Biochemist: The target is a thioredoxin family protein from Paenibacillus: MSGPMTDVAEQELIRRRWSGEAPFAVYFYTPWCGTCRYGEKMLTVVRAMAPDAAMFKANVNFMPAVVQDWKIESVPCLAFVEEKRVTEKVYTMRSVEFLLERVRARLGM

The starting nanobody, numbered sequentially along its chain, is: QVQLVESGGGLVQAGGSLRLSCAASGFTLPVIEMAWYRQAPGKQRELVAAIFDPRNILYADFVKGRFTISRGNAKNTVYLQMNSLSVEDTAVYYCATIPEQPDGHIVIYWGQGTQVTVSS

Predicted starting complex, target first:
């Protein structure tokens, strides 16, 4: 919850999406992206305020099929998956308040 | 107009070596990283290696020290030195790049690919 977001493999993202279980969010990044590091810090605060939200991070270098299929256009990207659908992709992190509102809206928190 | 041009593929016997090159042009913003991917027949495209600079490199687990990625002095050229090749390395190899896009535009550019065939 207050620890680092769990880094997930491509096959786990595919499995989670098509399971259709609980909604979740994925933060797409690359290790050498400064804006990605800044956005992750903001999401650390969001996760502390919404600790039950299922949030993961994914290094796009290992995600060529997901990047193509989910149409991830750039990093950083916070993508939301609900009922097997990618329902929203946020490319501009704006603020902790903005991100928290999106997380609560999409993930039912 | 963005272009990625791969070269250096071909037929090689198992245990042999090849060096792939990729030149990128037409970018309006700086290129953050460059990478090599591969796709074998009937399989999904997978990362081989990605590089930001000589001290910041990712390799796929299957590489096991056999391949070395490097970037040319101009930063828009990337190389892949492939040693100790096996039949399992047979694939089309694609150059890829992730440009810096603070506004959220354009994620990954792909080249057309270069065929590597390893015969036993």
């Amino acid at each position: 919850m207050s620890g680092p977001m769990t880094d997930v493999a491509e096959q786990e993202l595919i499995r989670r999406r098509w399971s259709g279980e609980a909604p979740f969010a994925v933060y797409f990044y690359t290790p050498w992206c400064g804006t990605c590091r800044y956005g992750e810090k903001m999401l650390t605060v969001v996760r502390a305020m919404a600790p039950d939200a299922a949030m993961f991070k994914a290094n796009v270098n290992f995600m060529p099929a997901v990047v193509q299929d989910w149409k991830i256009e750039s990093v950083p990207c916070l993508a939301f998956v609900e009922e097997k659908r990618v329902t929203e992709k946020v490319y501009t992190m704006r603020s902790v308040e903005f991100l928290l509102e999106r997380v609560r809206a999409r993930l039912g928190m | 107009q963005v272009q990625l041009v791969e070269s250096g593929g071909g037929l090689v016997q198992a245990g042999g070596s090849l060096r792939l090159s990729c030149a990128a042009s037409g970018f309006t913003l700086p290129v953050i990283e460059m990478a090599w991917y591969r796709q074998a027949p009937g399989k999904q495209r997978e990362l081989v290696a990605a590089i930001f600079d000589p001290r910041n490199i990712l390799y796929a687990d299957f590489v096991k020290g056999r391949f070395t990625i490097s970037r040319g002095n101009a930063k828009n050229t990337v190389y892949l030195q492939m040693n100790s090749l096996s039949v399992e390395d047979t694939a089309v190899y694609y150059c890829a790049t992730i440009p810096e896009q603070p506004d959220g535009h354009i994620v990954i550019y792909w080249g057309q690919g270069t065929q590597v065939t390893v015969s036993s």

Structural biologist: The structures, and every verdict on whether binding rises, falls or holds, are computed rather than measured.

Biochemist: In the first trial, I98V changes a binder CDR3 residue that grazes target Asn61. True or false: it boosts affinity?

Structural biologist: False; predicted affinity goes down. The variant has no reliable placement on the target. The shorter valine may support the loop less well.

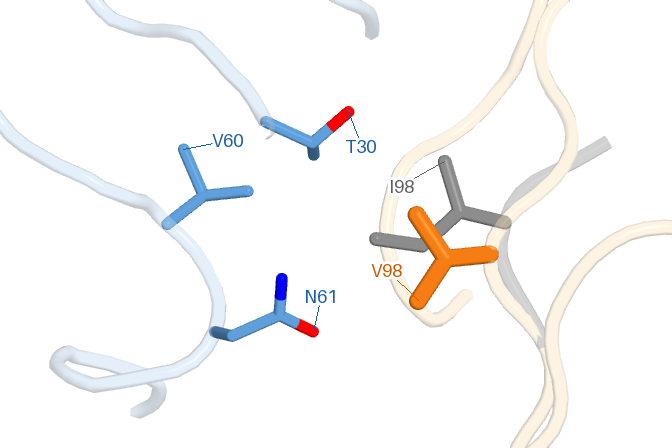
I98V near target Thr30, Val60 and Asn61, with the old side chain gray, the new one orange and target residues blue. In every panel, a dashed line is a polar contact in that particular model; only those that persist from model to model count as bonds in the text.

Biochemist: Binder Ile57, in CDR2, brushes target Trp32. Does I57F compromise binding relative to the running best?

Structural biologist: Yes, it is predicted to. No convincing complex emerges, so a poor fit for the larger ring is only a guess.

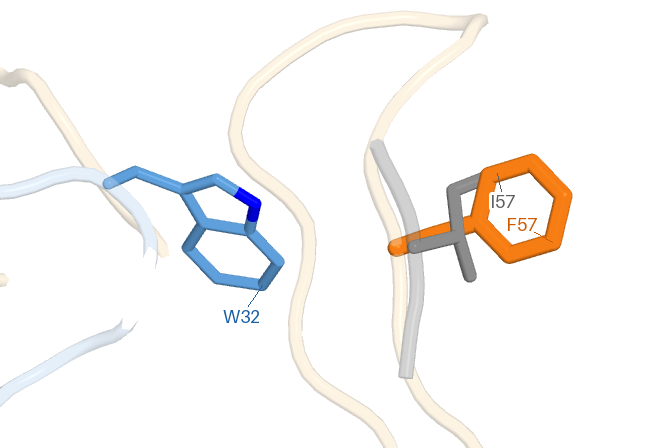
I57F beside target Trp32.

Biochemist: Binder Ala50, in CDR2, rests against target Trp32, and binder Val107, in CDR3, against target Ser74. Good or bad for binding: A50M+V107I?

Structural biologist: Very bad, by prediction, with no dependable binding arrangement. Methionine may crowd Trp32 where alanine fits, but either substitution could be responsible.

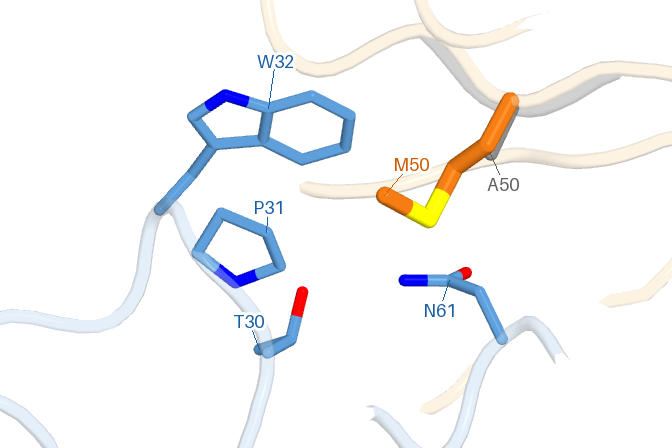
A50M, overlaid on the earlier design's pose, with target Thr30, Pro31, Trp32 and Asn61.

Biochemist: In the binder's CDR3, the Gly104 backbone hydrogen-bonds to target Ser74, and Ile108 skims target Val67. How does G104Q+I108P change affinity?

Structural biologist: It lowers predicted affinity sharply, and the contacts become uncertain. Losing glycine and adding proline both restrict the backbone, so the loop may no longer reach its binding shape.

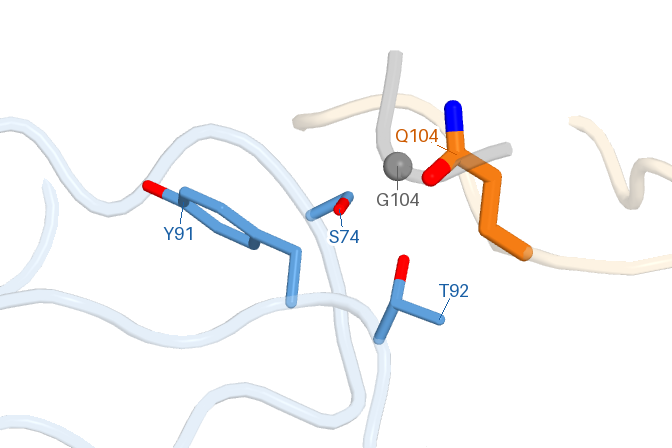
G104Q, overlaid on the earlier design's pose, with target Ser74, Tyr91 and Thr92.

Biochemist: Tell me whether I108L, at that same light contact with target Val67, leaves binding better or worse.

Structural biologist: Neither; predicted binding looks about equal. Leucine makes no lasting contact, suggesting that the touch on Val67 matters little. The starting design remains the running best.

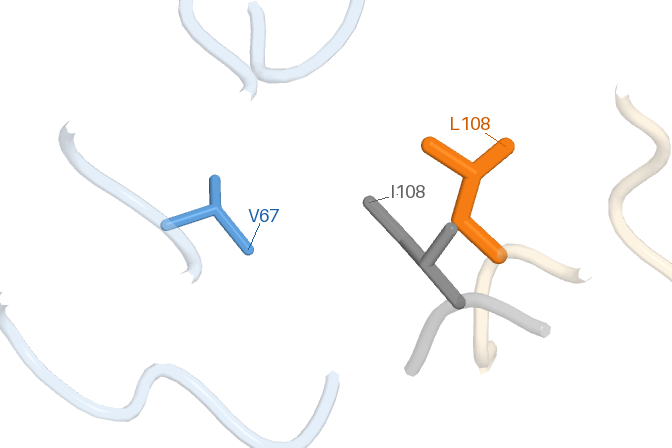
I108L near target Val67.

Biochemist: Binder Phe52, in CDR2, lies against target Trp32, and binder Val107 against target Ser74. Estimate whether F52K+V107K improves, impairs or maintains binding.

Structural biologist: It improves predicted binding and becomes the running best. Lys52 still lies against Trp32, plausibly because lysine's hydrocarbon stem and positive tip both suit an aromatic ring. Lys107 just reaches target Glu73, perhaps adding some charge attraction. Neither can take sole credit.

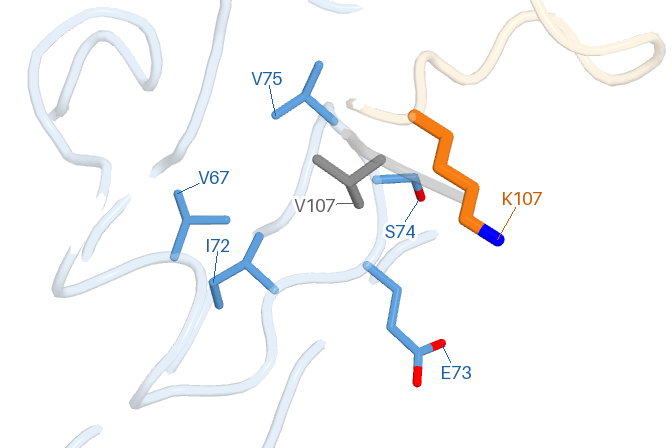
V107K with target Val67, Ile72, Glu73, Ser74 and Val75.

Biochemist: Binder Leu58, in CDR2, nestles against target Trp32 and Asn61. True or false: L58Y boosts affinity?

Structural biologist: False; predicted affinity falls steeply, and the binder cannot be placed reliably. A rigid ring with a hydroxyl may be too bulky or polar for this spot.

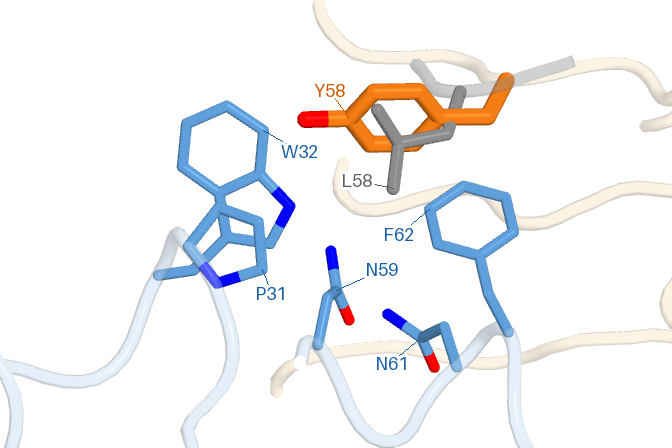
L58Y among target Pro31, Trp32, Asn59, Asn61 and Phe62.

Biochemist: Binder Glu33, in CDR1, packs against target Trp32 and hydrogen-bonds to target Asn61. Binder Ile57 and Ile108 graze target Trp32 and Val60, respectively. Does E33D+I57R+I108M compromise binding?

Structural biologist: Yes, in the prediction it does. Asp33 keeps the packing but loses the hydrogen bond, Arg57 still only grazes Trp32, and Met108 has no consistent contact. Aspartate may be too short to reach Asn61, though the other substitutions could contribute.

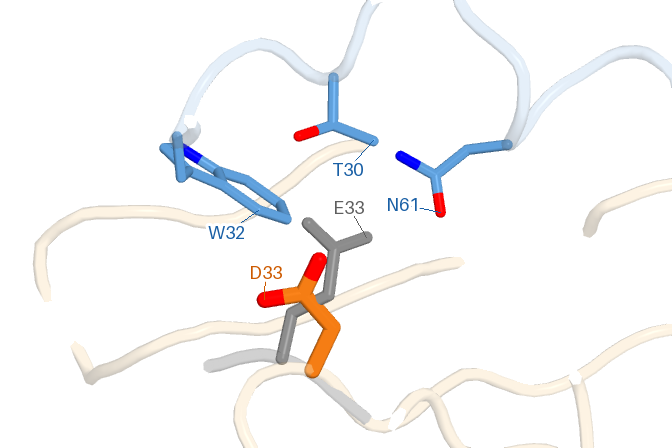
E33D with target Thr30, Trp32 and Asn61.

Biochemist: Binder Asn56, in CDR2, now both packs against target Trp32 and hydrogen-bonds to it. Good or bad for binding: N56F?

Structural biologist: Bad, as modelled. Phenylalanine keeps the packing, but the hydrogen bond disappears. A small polar side chain seems to suit this position better than added hydrophobic surface.

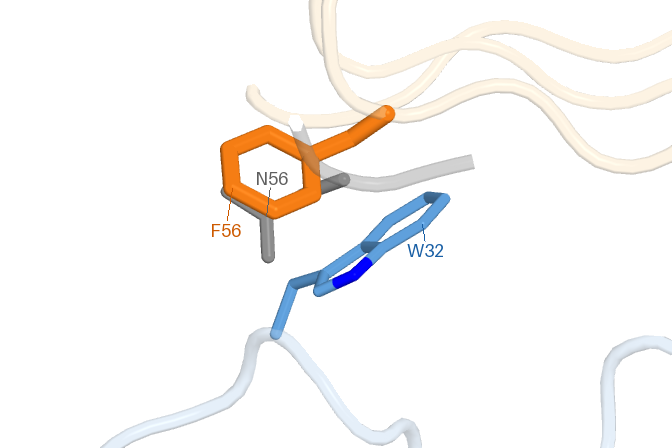
N56F beside target Trp32.

Biochemist: N56I+I57L replaces that same asparagine and its neighbor, which brushes target Trp32. How does it change affinity?

Structural biologist: It is expected to lower it greatly. Ile56 meets Trp32 without a hydrogen bond, and Leu57 loses steady contact, although binder Ile98 gains packing against target Val60. This fits a preference for asparagine at 56, without separating the substitutions.

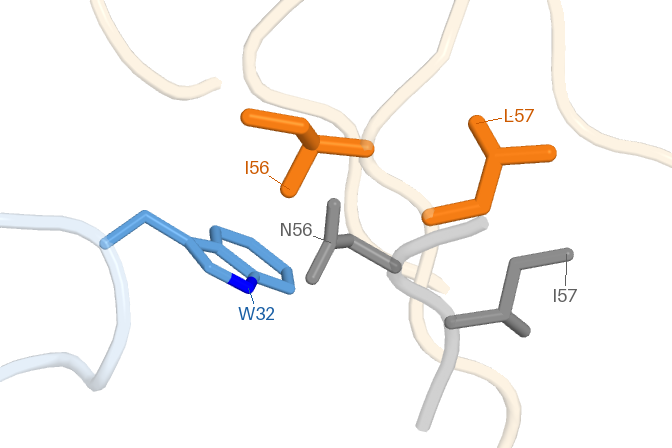
N56I+I57L beside target Trp32.

Biochemist: Binder Ile51, in CDR2, skims target Trp32. In CDR3, Ile98 sits against target Thr30, and Ile106 brushes target Glu73 and Ser74. Tell me whether I51W+I98H+I106V leaves binding better or worse.

Structural biologist: Far worse, by prediction. Val106 gains packing against target Cys33 and Val75, plus a backbone-to-backbone hydrogen bond with Val75. But Trp51 has no stable contact, and His98 only grazes target Asn61. That asparagine also loses its hydrogen bond with binder Glu33 and its packing with binder Leu58. These losses may outweigh the gain at 106.

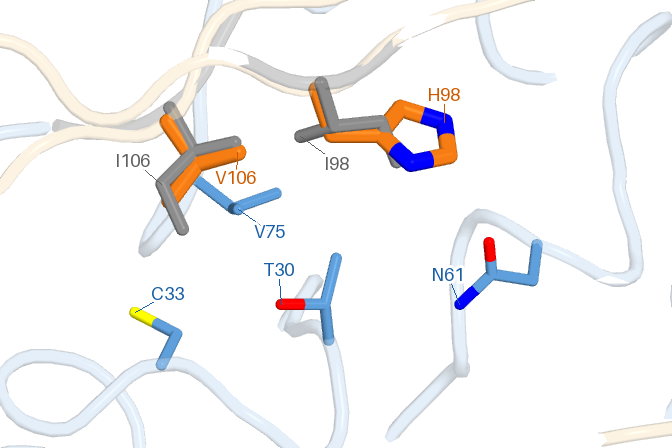
I106V+I98H with target Thr30, Cys33, Asn61 and Val75.

Biochemist: Around target Trp32, binder Ala50 packs, Ile51 makes glancing contact, and Asn56 packs and hydrogen-bonds. Estimate whether A50W+I51L+N56D improves, impairs or maintains binding.

Structural biologist: It severely impairs predicted binding, leaving no trustworthy complex. As with methionine earlier, bulk at 50 may crowd Trp32, but the new charge at 56 is also a suspect.

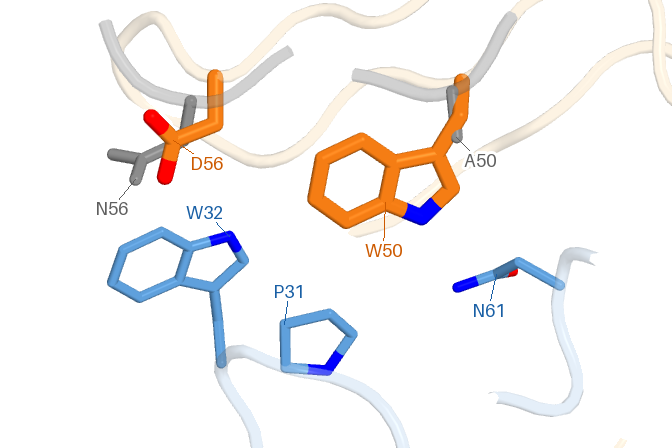
A50W+N56D with target Pro31, Trp32 and Asn61.

Biochemist: Binder Ile106 only brushes target Glu73 and Ser74. True or false: I106L boosts affinity?

Structural biologist: True, predicted affinity goes up, and this becomes the running best. Leu106 packs against target Cys33, and its backbone hydrogen-bonds to that of target Val75. Binder Ile32 and Gln44 gain packing against target Trp32 and Ala65, respectively, while binder Ala50 loses its packing with Trp32. Leucine may seat CDR3 better. Valine makes the same backbone bond in a much poorer variant, so that bond is no guarantee.

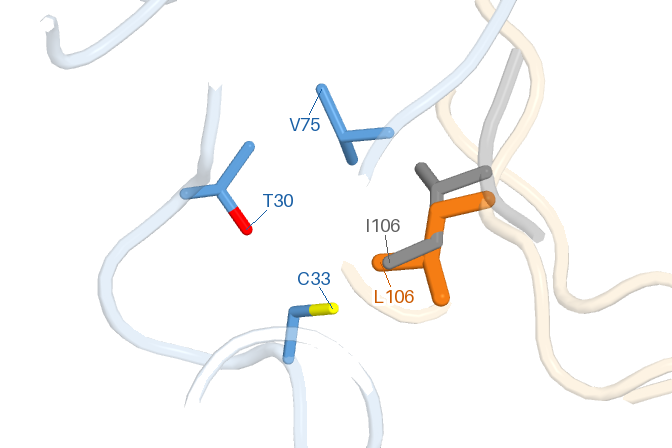
I106L with target Thr30, Cys33 and Val75.

Biochemist: Binder Ile98 now makes only slight contact with target Thr30. Does I98L compromise binding?

Structural biologist: No, it is a large predicted improvement, and it is carried forward. Leu98 touches Thr30 just as lightly, so its own contacts don't explain the gain. Elsewhere, binder Ala50 regains target Trp32, and binder His105 hydrogen-bonds to the backbone of target Pro76. Unlike isoleucine and valine, leucine does not branch next to the backbone, which may let CDR3 settle more favorably.

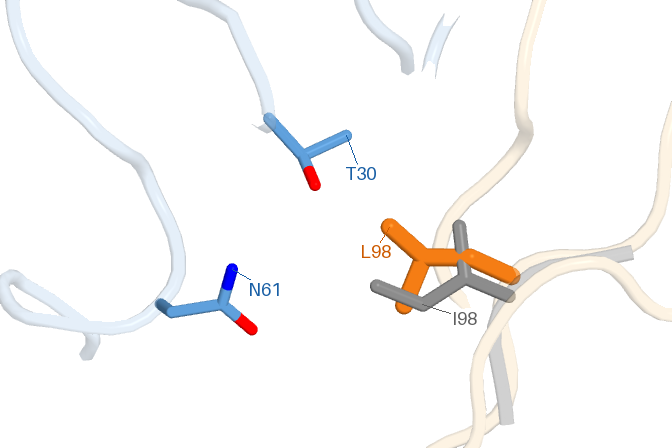
I98L near target Thr30 and Asn61.

Biochemist: Binder Glu33 hydrogen-bonds to target Thr30 and Asn61 and lies against Trp32. Binder Leu58 packs against target Trp32, Asn61 and Phe62. Binder His105, in CDR3, rests on target Ser74, Val75, Pro76 and Tyr91, hydrogen-bonding to the Pro76 and Tyr91 backbones. Good or bad for binding: E33Q+L58M+H105S?

Structural biologist: Good, as computed, and all three join the running best. Gln33 keeps glutamate's contacts without its charge and adds packing against Thr30. Met58 keeps leucine's and also reaches target Pro31, perhaps flexing where tyrosine cannot. Ser105 only skims target Thr35, Ser74, Val75 and Pro76. Binder Gln44 and Asn56 also lose hydrogen bonds to target Gln11 and Trp32, respectively. Closer packing around Trp32 may outweigh these losses, but no substitution is isolated.

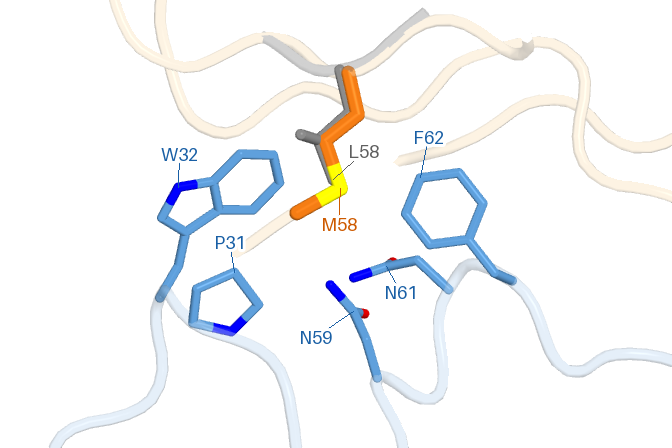
L58M among target Pro31, Trp32, Asn59, Asn61 and Phe62.

Biochemist: Binder Ile51 grazes target Trp32. How does I51L alone change affinity?

Structural biologist: It leaves predicted affinity about unchanged, so the running best keeps isoleucine. Leucine makes the same glancing contact. That suggests the earlier drop with A50W+I51L+N56D comes from position 50, 56 or both.

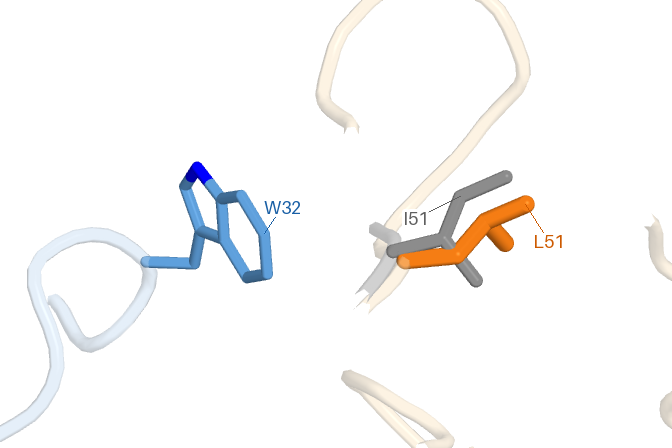
I51L beside target Trp32.

Biochemist: Which design is best overall?

Structural biologist: The one carrying E33Q+F52K+L58M+I98L+H105S+I106L+V107K. It is predicted to bind far better than the start, with a confidently modelled interface.

Its sequence is: QVQLVESGGGLVQAGGSLRLSCAASGFTLPVIQMAWYRQAPGKQRELVAAIKDPRNIMYADFVKGRFTISRGNAKNTVYLQMNSLSVEDTAVYYCATLPEQPDGSLKIYWGQGTQVTVSS

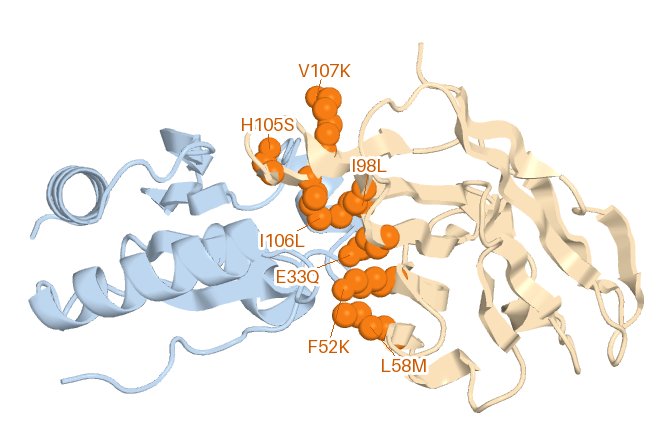
The whole final complex, with the target pale blue, the binder pale orange and side chains that differ from the start as orange spheres.

Biochemist: What does this target want from a binder?

Structural biologist: The predictions favor a close fit around target Trp32, supplied by binder Ile32, Gln33, Ala50, Lys52, Asn56 and Met58. Position 33 seems to need a polar side chain long enough to hydrogen-bond to target Thr30 and Asn61. Position 50 appears best small, 52 accepts lysine, 56 prefers asparagine even though its hydrogen bond comes and goes, and 58 suits a flexible, nonaromatic hydrophobic residue. The binder's framework residues Tyr37, Gln44, Arg45, Leu47 and Trp110 together cover target Asn61, Phe62, Pro64 and Ala65, though no trial varies them.

In CDR3, the predictions favor leucine at 98 and 106, each supported by a single substitution. The loop holds on partly through its backbone, with binder Gly104, Leu106 and Ile108 hydrogen-bonding to target Thr35, Val75 and Glu73, respectively. Lysine at 107 and serine at 105 appear only in favorable combinations.

The predictions argue against phenylalanine at binder 56 or 57, tyrosine at 58 and valine at 98. With less certainty, because the substitutions come in groups, they also disfavor bulk at 50 or 51, a shortened side chain at 33, and stiffening CDR3 at 104 and 108.